The target is a DUF2147 domain-containing protein from Hyphomicrobiales.

Target sequence: MFAVAITSFATLAASQFEGAWKVQDTSGKPFQITLSADGSAKADRAGEGMTGTWKEEAGAAVIKWDTGWTTKITKEGDKYNKTAYDKGKPLDGPPSNSSEAEKVG

Starting nanobody, numbered sequentially rather than by an antibody scheme: DVQLQASGGGSVQAGGSLRLSCVASQNLGIFSIGGWYRQVPGSQRERVALIEDGKPTYAGSVEGRFTISRDNAKNSIYLQMNNLKPEDSAVYYCRAASDYVYWGQGTQVTVSS

Here is the predicted structure of the unmutated complex.
Amino acid sequence: MFAVAITSFATLAASQFEGAWKVQDTSGKPFQITLSADGSAKADRAGEGMTGTWKEEAGAAVIKWDTGWTTKITKEGDKYNKTAYDKGKPLDGPPSNSSEAEKVG
Amino acid sequence: DVQLQASGGGSVQAGGSLRLSCVASQNLGIFSIGGWYRQVPGSQRERVALIEDGKPTYAGSVEGRFTISRDNAKNSIYLQMNNLKPEDSAVYYCRAASDYVYWGQGTQVTVSS
């Protein structure tokens, strides 16, 4: 069934992280992150936000913003967490900020 | 909730100077990036200057004329604008960023010939 395998690759390359995510910023205020299939990332709160790129890496969504900050979304058990890293911080060390992440779309 | 208040705009003749101030309502030190942007009607906001870890960067059109600085003890970001040109006329917005971004309200700068 060669056609089924080809169709599966063409249609099922989507990441578990693709979609919309509700997270909190450093001051505890919520905002939404949208991760698109084309590798683009967007974050807004009433139309004033930031843009970036993302990829799935080692089981996490790794988002690089136009600010130079990096955000990761990781699955931990049945929940997701968001961690954020100031420019130049190692991604395997303590984050600059964290919150829960909830997939909303 | 963080609020940014920009001030110091006004009218000046070409060749003049203005100093813009941006005061944060809370500890500015939680934001790694400070910045100034400007916008003329009908155009997108454009970056003028950023300061991160004490290192400024500038748009080419203002380099050598504008200086961004930051004073966390005063919760303030400044833009010193020297040798102003009519092309610098715009609404100026300050911005502070960490894992998200906050914008101030604009302050109008008008430079006449």

All structures and binding outcomes described here are computed predictions, not measurements.

The first variant mutates the nanobody with Ser32Asp, Glu52Asp and Asp99Glu. Ser32, in CDR1, hydrogen bonds to target Trp69 and Asp86, and Glu52, in CDR2, sits near that same aspartate. Asp99, in CDR3, forms a salt bridge with target Lys82 and hydrogen bonds to Thr26 and Asn97. The combination is predicted to destabilize the complex severely, leaving no reliable binding pose. An added negative charge near target Asp86 may be repelled, and the longer Glu99 may overshoot its partners.

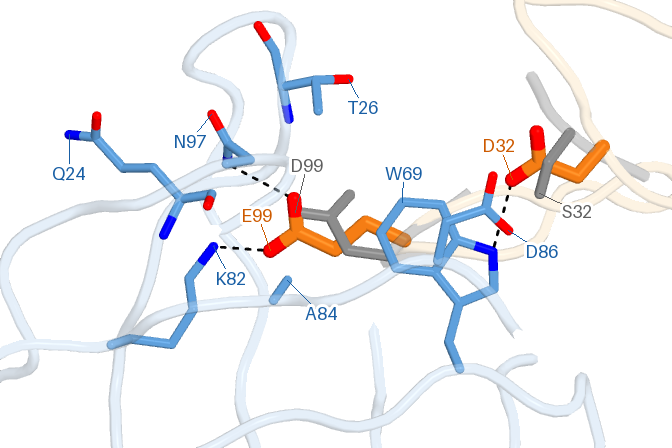
Asp99Glu and Ser32Asp near target Trp69, Lys82 and Asp86, with old side chains in gray, new ones in orange and target residues in blue. Dashes in these pictures mark polar contacts in a single prediction; only those that persist from model to model count as bonds in the text.

Asp99Thr, Tyr100Trp and Tyr102Arg all fall in CDR3. Next to the salt-bridging Asp99, Tyr100 nestles among target residues including Phe31, Ala43 and Met50 and hydrogen bonds to the backbone of Arg45 and Glu48. Tyr102 hydrogen bonds to target Asp25, Ser27 and Arg45. The modelled interface deteriorates sharply, and its geometry becomes uncertain. Threonine gives up the charge pairing, tryptophan may be too large for its site, and arginine could repel target Arg45.

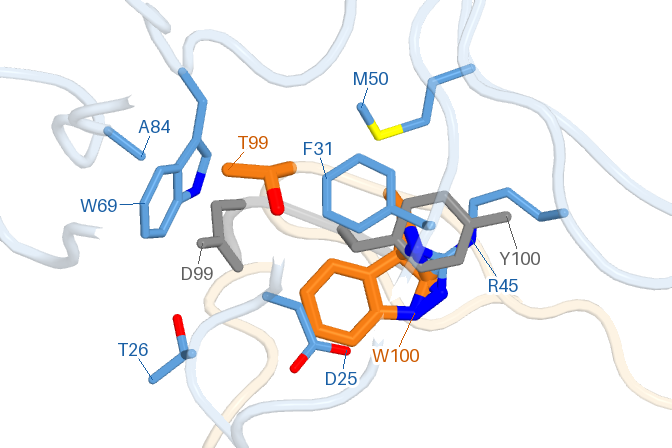
Tyr100Trp and Asp99Thr with target Thr26, Phe31, Met50 and Trp69.

Arg95Gln and Tyr100Gln alter a CDR3 arginine that only grazes target Asp66 and Thr67, along with the tyrosine lying against target Phe31 and Met50. The pair is computed to be highly unfavorable, and no dependable complex emerges. Losing the tyrosine is the likelier cause, since glutamine offers little of a ring's nonpolar surface.

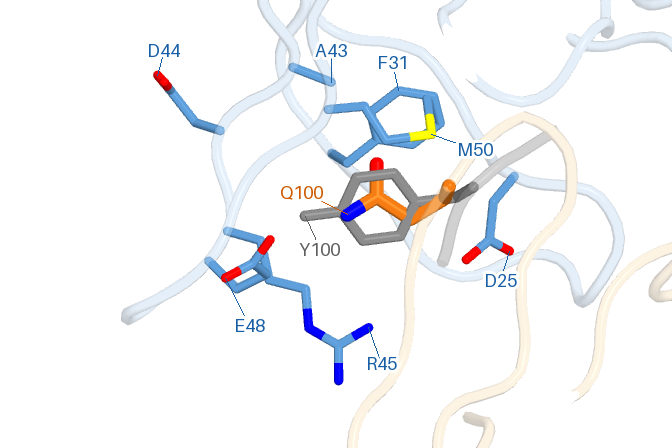
Tyr100Gln among target Phe31, Ala43, Arg45 and Met50.

Ile30Val, Glu52Arg and Val101Asn place a mutation in each CDR. Ile30 brushes target Thr26, Glu52 lies near the like-charged target Asp86, and Val101 rests on target Gly49. This variant is predicted to stabilize the complex substantially and becomes the parent sequence. Val30 makes no lasting contact, Arg52 lies against target Lys87 despite their shared charge, and Asn101 reaches both Gly49 and Met50 on the target. Nanobody Ala97 also settles against target Thr67, while Tyr100 loses its hydrogen bond to target Glu48 and Tyr102 those to Asp25 and Ser27. Relief of the repulsion with Asp86 and a closer CDR3 fit are plausible reasons, though neither is tested alone.

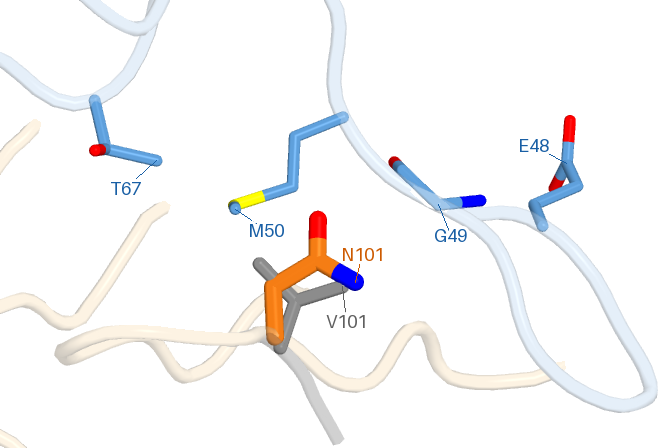
Val101Asn beside target Glu48, Gly49, Met50 and Thr67.

On this new parent come Arg52Pro, Ser98Gly and Asn101Arg. Arg52 contacts target Lys87, Ser98 in CDR3 leans on target Trp69, and Asn101 covers target Gly49 and Met50. The modelled interface deteriorates greatly, with no trustworthy placement of the nanobody. Proline restricts the backbone and glycine loosens it, so either could distort its loop, while arginine may crowd the space Asn101 occupies.

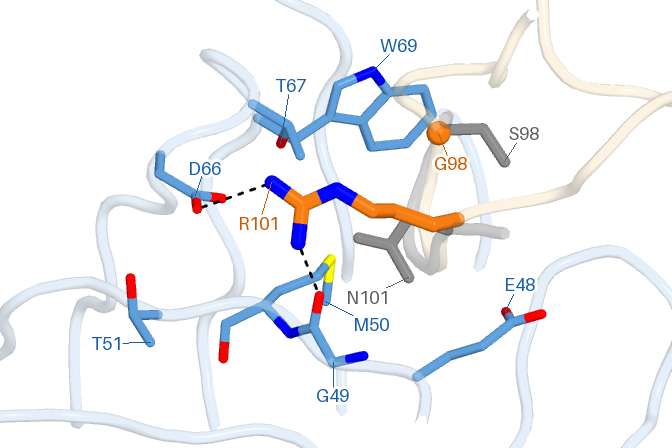
Asn101Arg and Ser98Gly near target Gly49, Met50 and Trp69.

Ser98Ala, Tyr100Ile and Asn101Val replace the CDR3 residues that meet target Trp69 and the patch around Phe31 and Met50. The result is computed to be strongly unfavorable. Ala98 still touches Trp69, and Ile100 keeps target Phe31, Ala43 and Met50, but it loses Asp44, Gly49 and Arg45, including the backbone hydrogen bond. Val101 only skims the surface. Elsewhere, the parent's salt bridge from Arg95 to target Asp66 disappears, as does the hydrogen bond from Tyr102 to target Arg45. Nonpolar contact alone seems a poor substitute for tyrosine's reach and hydrogen bonding.

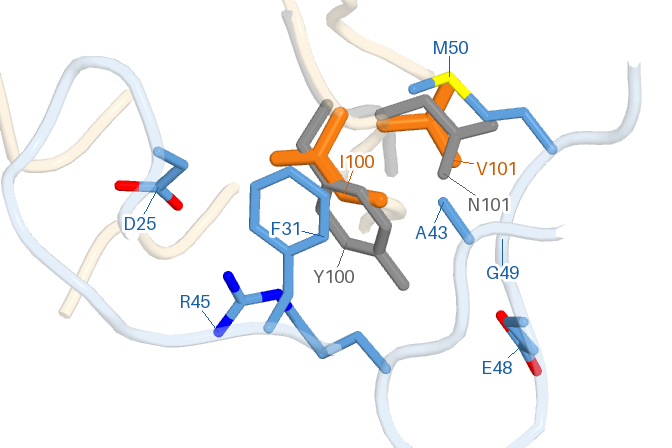
Tyr100Ile and Asn101Val with target Phe31, Ala43, Arg45, Gly49 and Met50.

Asp53Tyr and Ser98Tyr put aromatic rings in place of a CDR2 aspartate near target Asp86 and the serine against target Trp69. They are predicted to destabilize the complex heavily, and the binding mode is left unresolved. Removing a like charge should help in principle, so the added bulk at one or both positions is the more plausible problem.

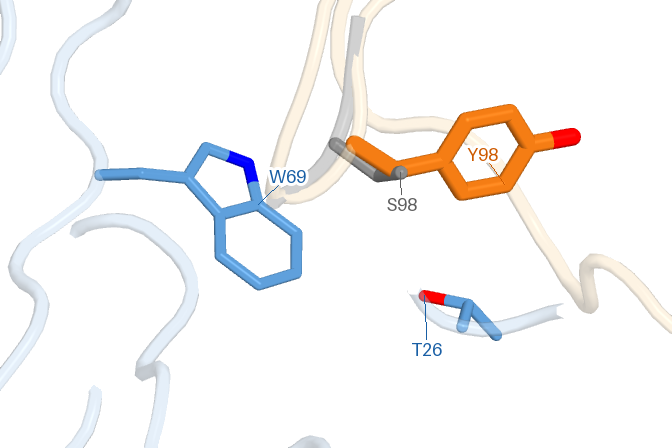
Ser98Tyr near target Thr26 and Trp69.

Arg52Leu and Ser98Thr change the side chains touching target Lys87 and Trp69, respectively. The modelled interface deteriorates steeply, to the point that no pose is credible. Leucine cannot hydrogen bond through its side chain in this charged neighborhood, and threonine's extra methyl group may not fit at position 98.

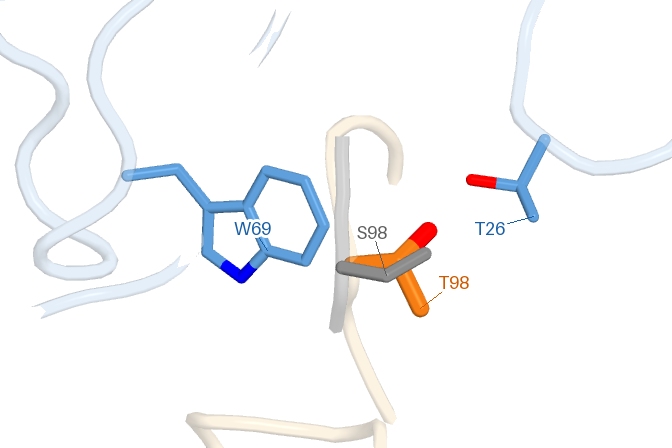
Ser98Thr near target Thr26 and Trp69.

With Arg52Tyr and Tyr100Gly, a ring replaces the arginine beside target Lys87, and the ring against target Phe31, Ala43 and Met50 is removed. This is computed to be very unfavorable, with no convincing docked arrangement. Glycine presumably leaves that site empty, which makes tyrosine at position 52 hard to judge.

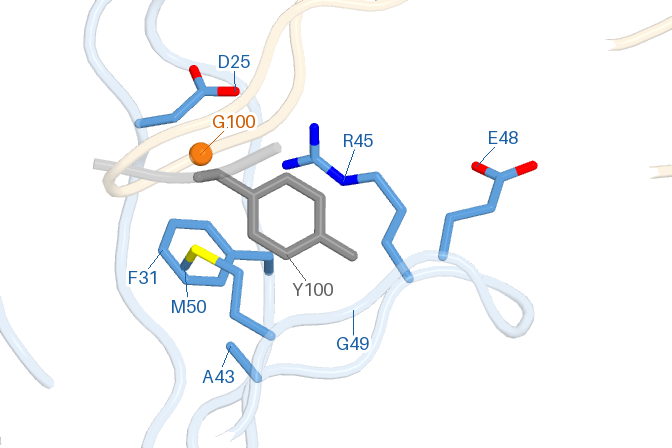
Tyr100Gly among target Phe31, Ala43, Arg45 and Met50.

Ser98Ala and Asp99Asn make small chemical changes to the serine on target Trp69 and the aspartate paired with target Lys82. The variant is predicted to destabilize the complex markedly and yields no reliable structure. Alanine kept its Trp69 contact in an earlier variant, so suspicion falls more on Asn99, which has aspartate's shape but lacks the charge for a salt bridge.

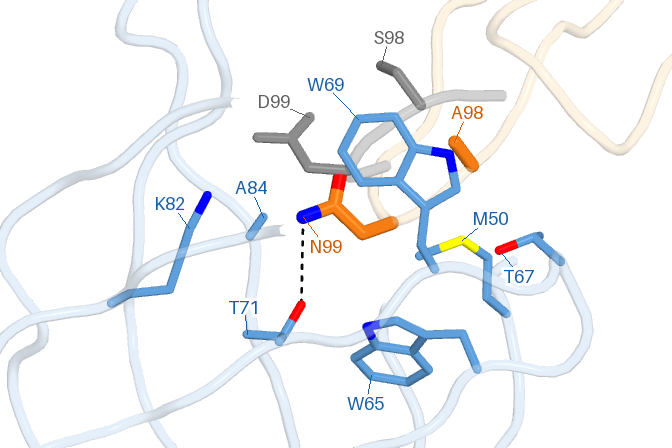
Asp99Asn and Ser98Ala with target Trp69, Thr71, Lys82 and Ala84.

Ser98Ile, Asp99Ser and Tyr100Leu rewrite the center of CDR3, which spans target Trp69, Lys82 and the Phe31 patch. The modelled interface deteriorates drastically, and the nanobody's position becomes uncertain. The salt-bridging charge and the aromatic ring go together here, and either loss could be responsible.

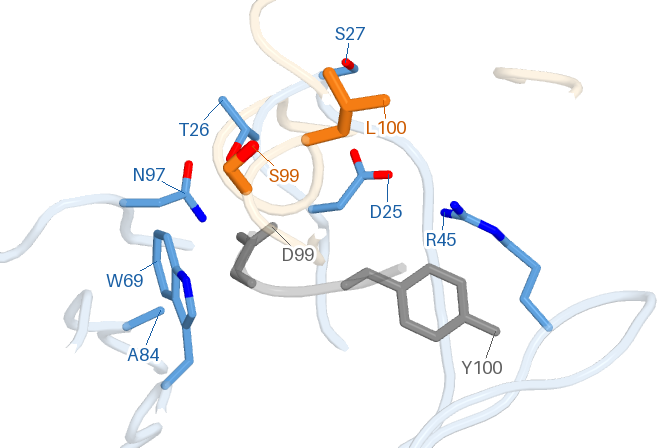
Asp99Ser and Tyr100Leu laid onto the parent's pose, near target Thr26, Arg45, Trp69 and Asn97.

Ser98Leu and Tyr100Lys leave Asp99 intact but change its neighbors, which contact target Trp69 and the surface around Phe31 and Met50. They are computed to be deeply unfavorable, giving no well-defined complex. Lysine would bring a charge into a partly nonpolar site beside target Arg45, and leucine may be too bulky against Trp69.

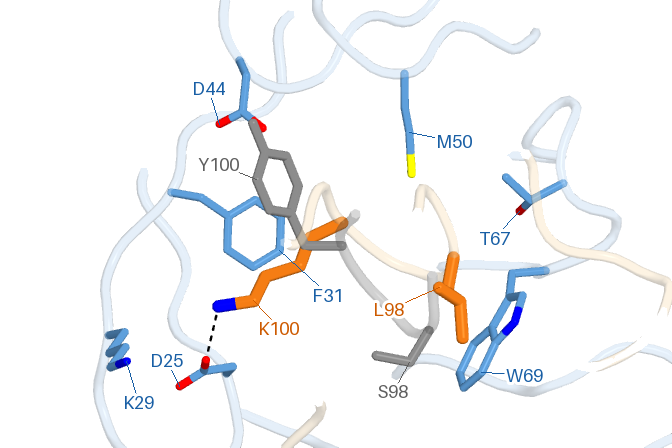
Tyr100Lys and Ser98Leu with target Phe31, Asp44, Met50 and Trp69.

Arg52Trp and Asp53Ser both lie in CDR2, where each original residue faces a like charge: Arg52 against target Lys87, and Asp53 near target Asp86. The modelled interface improves clearly, and this variant becomes the parent sequence. Trp52 keeps the contact with Lys87 and adds a hydrogen bond to Asp86, while Ser53 makes no persistent contact. The pair probably helps by removing both repulsions, with an indole that can lie along the lysine while donating a hydrogen bond to the aspartate. Their separate contributions are unknown.

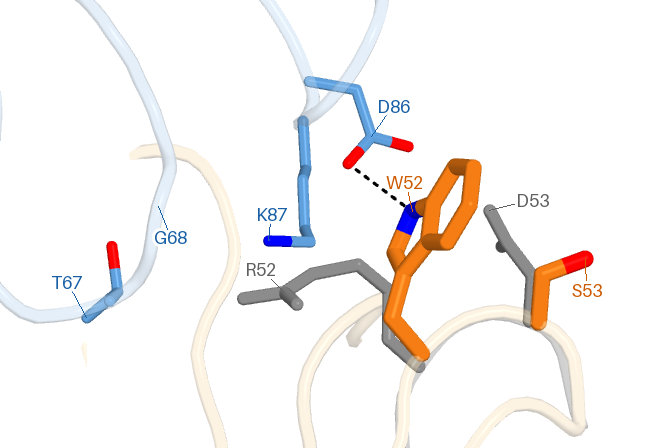
Arg52Trp and Asp53Ser beside target Thr67, Gly68, Asp86 and Lys87.

Ala97Pro, Tyr100Phe and Tyr102Asn are then made in this parent. Ala97 touches target Thr67, while Tyr100 and Tyr102 both hydrogen bond to target Arg45, the former through that residue's backbone. The set is predicted to destabilize the complex greatly, and no pose can be trusted. Phenylalanine keeps the ring but lacks the hydroxyl, which may matter, although proline could equally bend CDR3 and asparagine could fall short of Arg45.

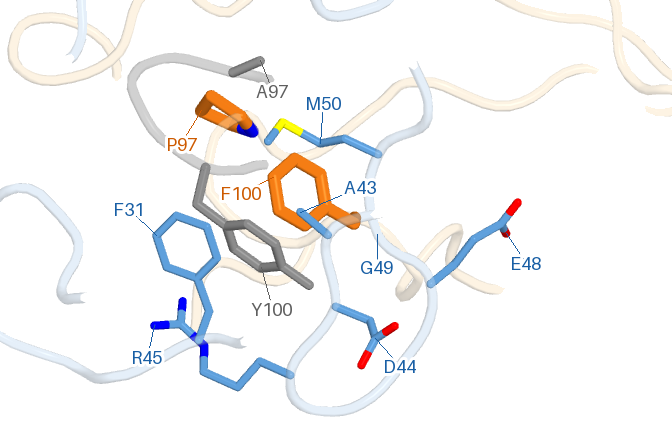
Tyr100Phe and Ala97Pro laid onto the parent's pose, with target Phe31, Arg45, Gly49 and Met50.

Arg95Leu and Tyr100Gln replace the arginine that forms a salt bridge with target Asp66 and the tyrosine set against target Phe31 and Met50. The outcome is computed to be strongly unfavorable, without a settled binding mode. As with the earlier glutamine variant, the missing ring is a likely cause, and leucine also cannot pair with Asp66.

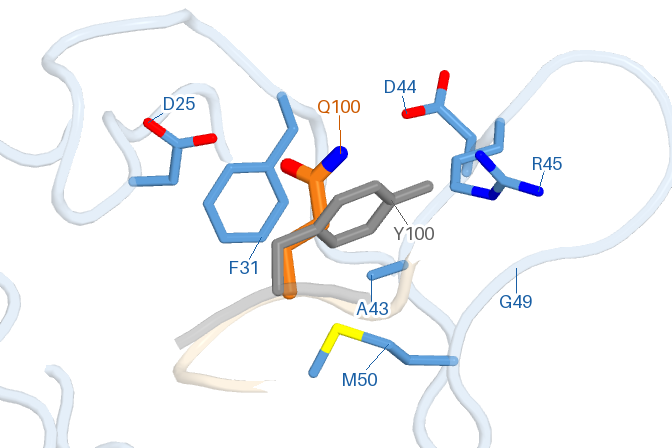
Tyr100Gln near target Phe31, Asp44, Arg45 and Met50.

Ser32Gly and Ile33Ser trim CDR1. In the parent, Ser32 hydrogen bonds to target Trp69 and Asp86, and Ile33 fits against target Trp69 and Lys87. The modelled interface deteriorates badly. Both smaller residues make only glancing contact, and Trp52 trades its hydrogen bond to Asp86 for contacts with target Thr67 and Gly68. Framework Trp103 also loses its hydrogen bond to the backbone of target Gly49. This suggests that the CDR1 pair both grips the target and helps position Trp52.

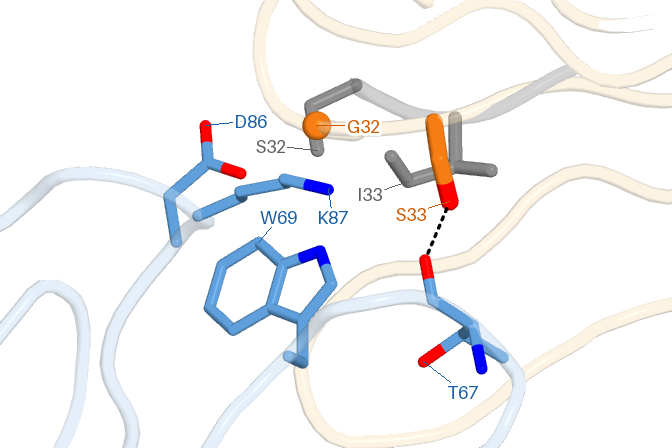
Ile33Ser and Ser32Gly with target Thr67, Trp69, Asp86 and Lys87.

Ile33Val, Trp52Ala and Ser98Leu affect nanobody residues that together cover target Trp69, Asp86 and Lys87. They are predicted to destabilize the complex severely, leaving its structure in doubt. Shrinking positions 33 and 52 probably removes contact with Lys87, and Leu98 may again crowd Trp69.

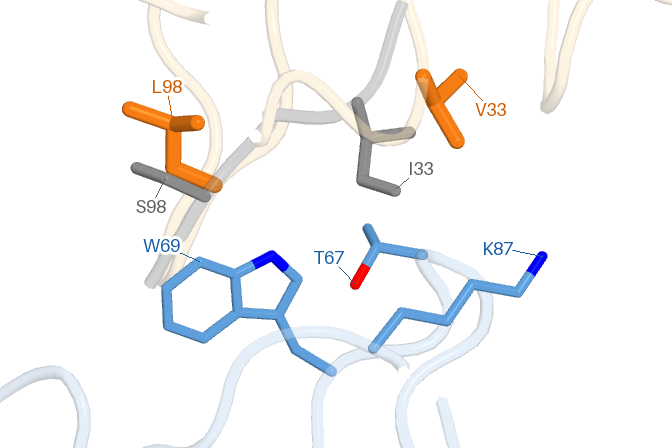
Ile33Val and Ser98Leu near target Thr67, Trp69 and Lys87.

Arg95Ile and Tyr100Asp replace the partner of target Asp66 and the ring that meets target Phe31, Ala43 and Met50. The combination is computed to be highly unfavorable, and no dependable pose results. Isoleucine cannot form the salt bridge, while aspartate would put a short, charged side chain against nonpolar groups and near target Asp25 and Asp44.

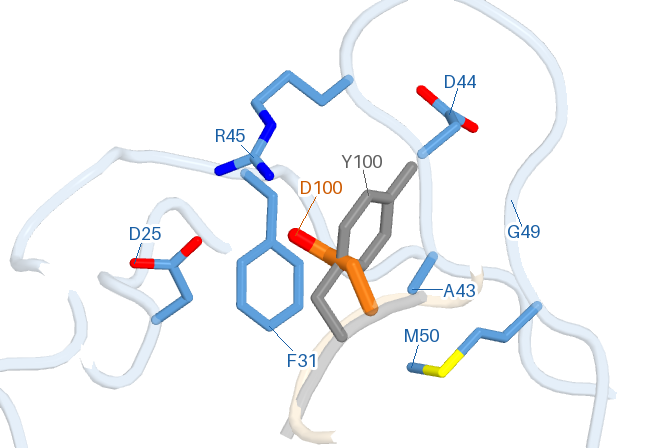
Tyr100Asp laid onto the parent's pose, among target Asp25, Phe31, Asp44 and Met50.

The best design overall carries Ile30Val, Glu52Trp, Asp53Ser and Val101Asn relative to the start. Its modelled interface is much improved and is predicted with confidence.

Final sequence: DVQLQASGGGSVQAGGSLRLSCVASQNLGVFSIGGWYRQVPGSQRERVALIWSGKPTYAGSVEGRFTISRDNAKNSIYLQMNNLKPEDSAVYYCRAASDYNYWGQGTQVTVSS

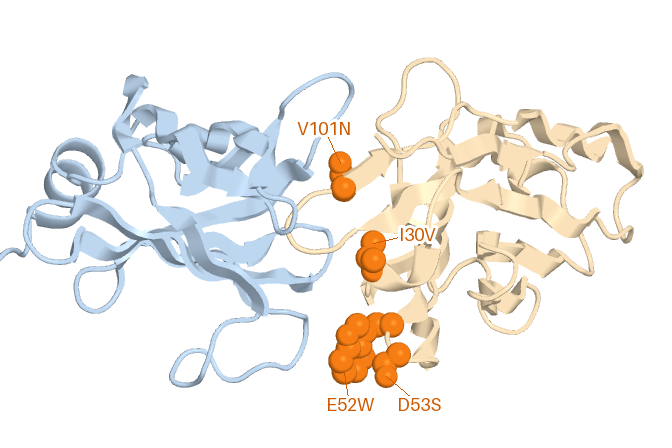
The final complex, with the target in pale blue, the nanobody in pale orange and the side chains that differ from the start as orange spheres.

The predictions favor a CDR3 built around Ser98, Asp99 and Tyr100: a small side chain against target Trp69, a short acid for target Lys82 and Asn97, and a ring that covers target Phe31, Ala43 and Met50 while hydrogen bonding to the backbone of Arg45. Every variant that alters this stretch fares far worse in the models, though always with several mutations at once. Around it, Arg95 pairs with target Asp66, Asn101 hydrogen bonds to the backbone of target Glu48, and Tyr102 to target Arg45. The framework adds salt bridges from nanobody Asp1 to target Lys29 and from nanobody Arg45 to target Glu48, which Trp103 also touches.

Near target Trp69, Asp86 and Lys87, the predictions favor a hydroxyl at position 32, a sizeable nonpolar side chain at 33, tryptophan at 52 and a small, neutral residue at 53. They argue against acids near target Asp86, trimming the CDR1 pair, adding bulk at position 98, or giving up the charge at 99 or the tyrosine at 100.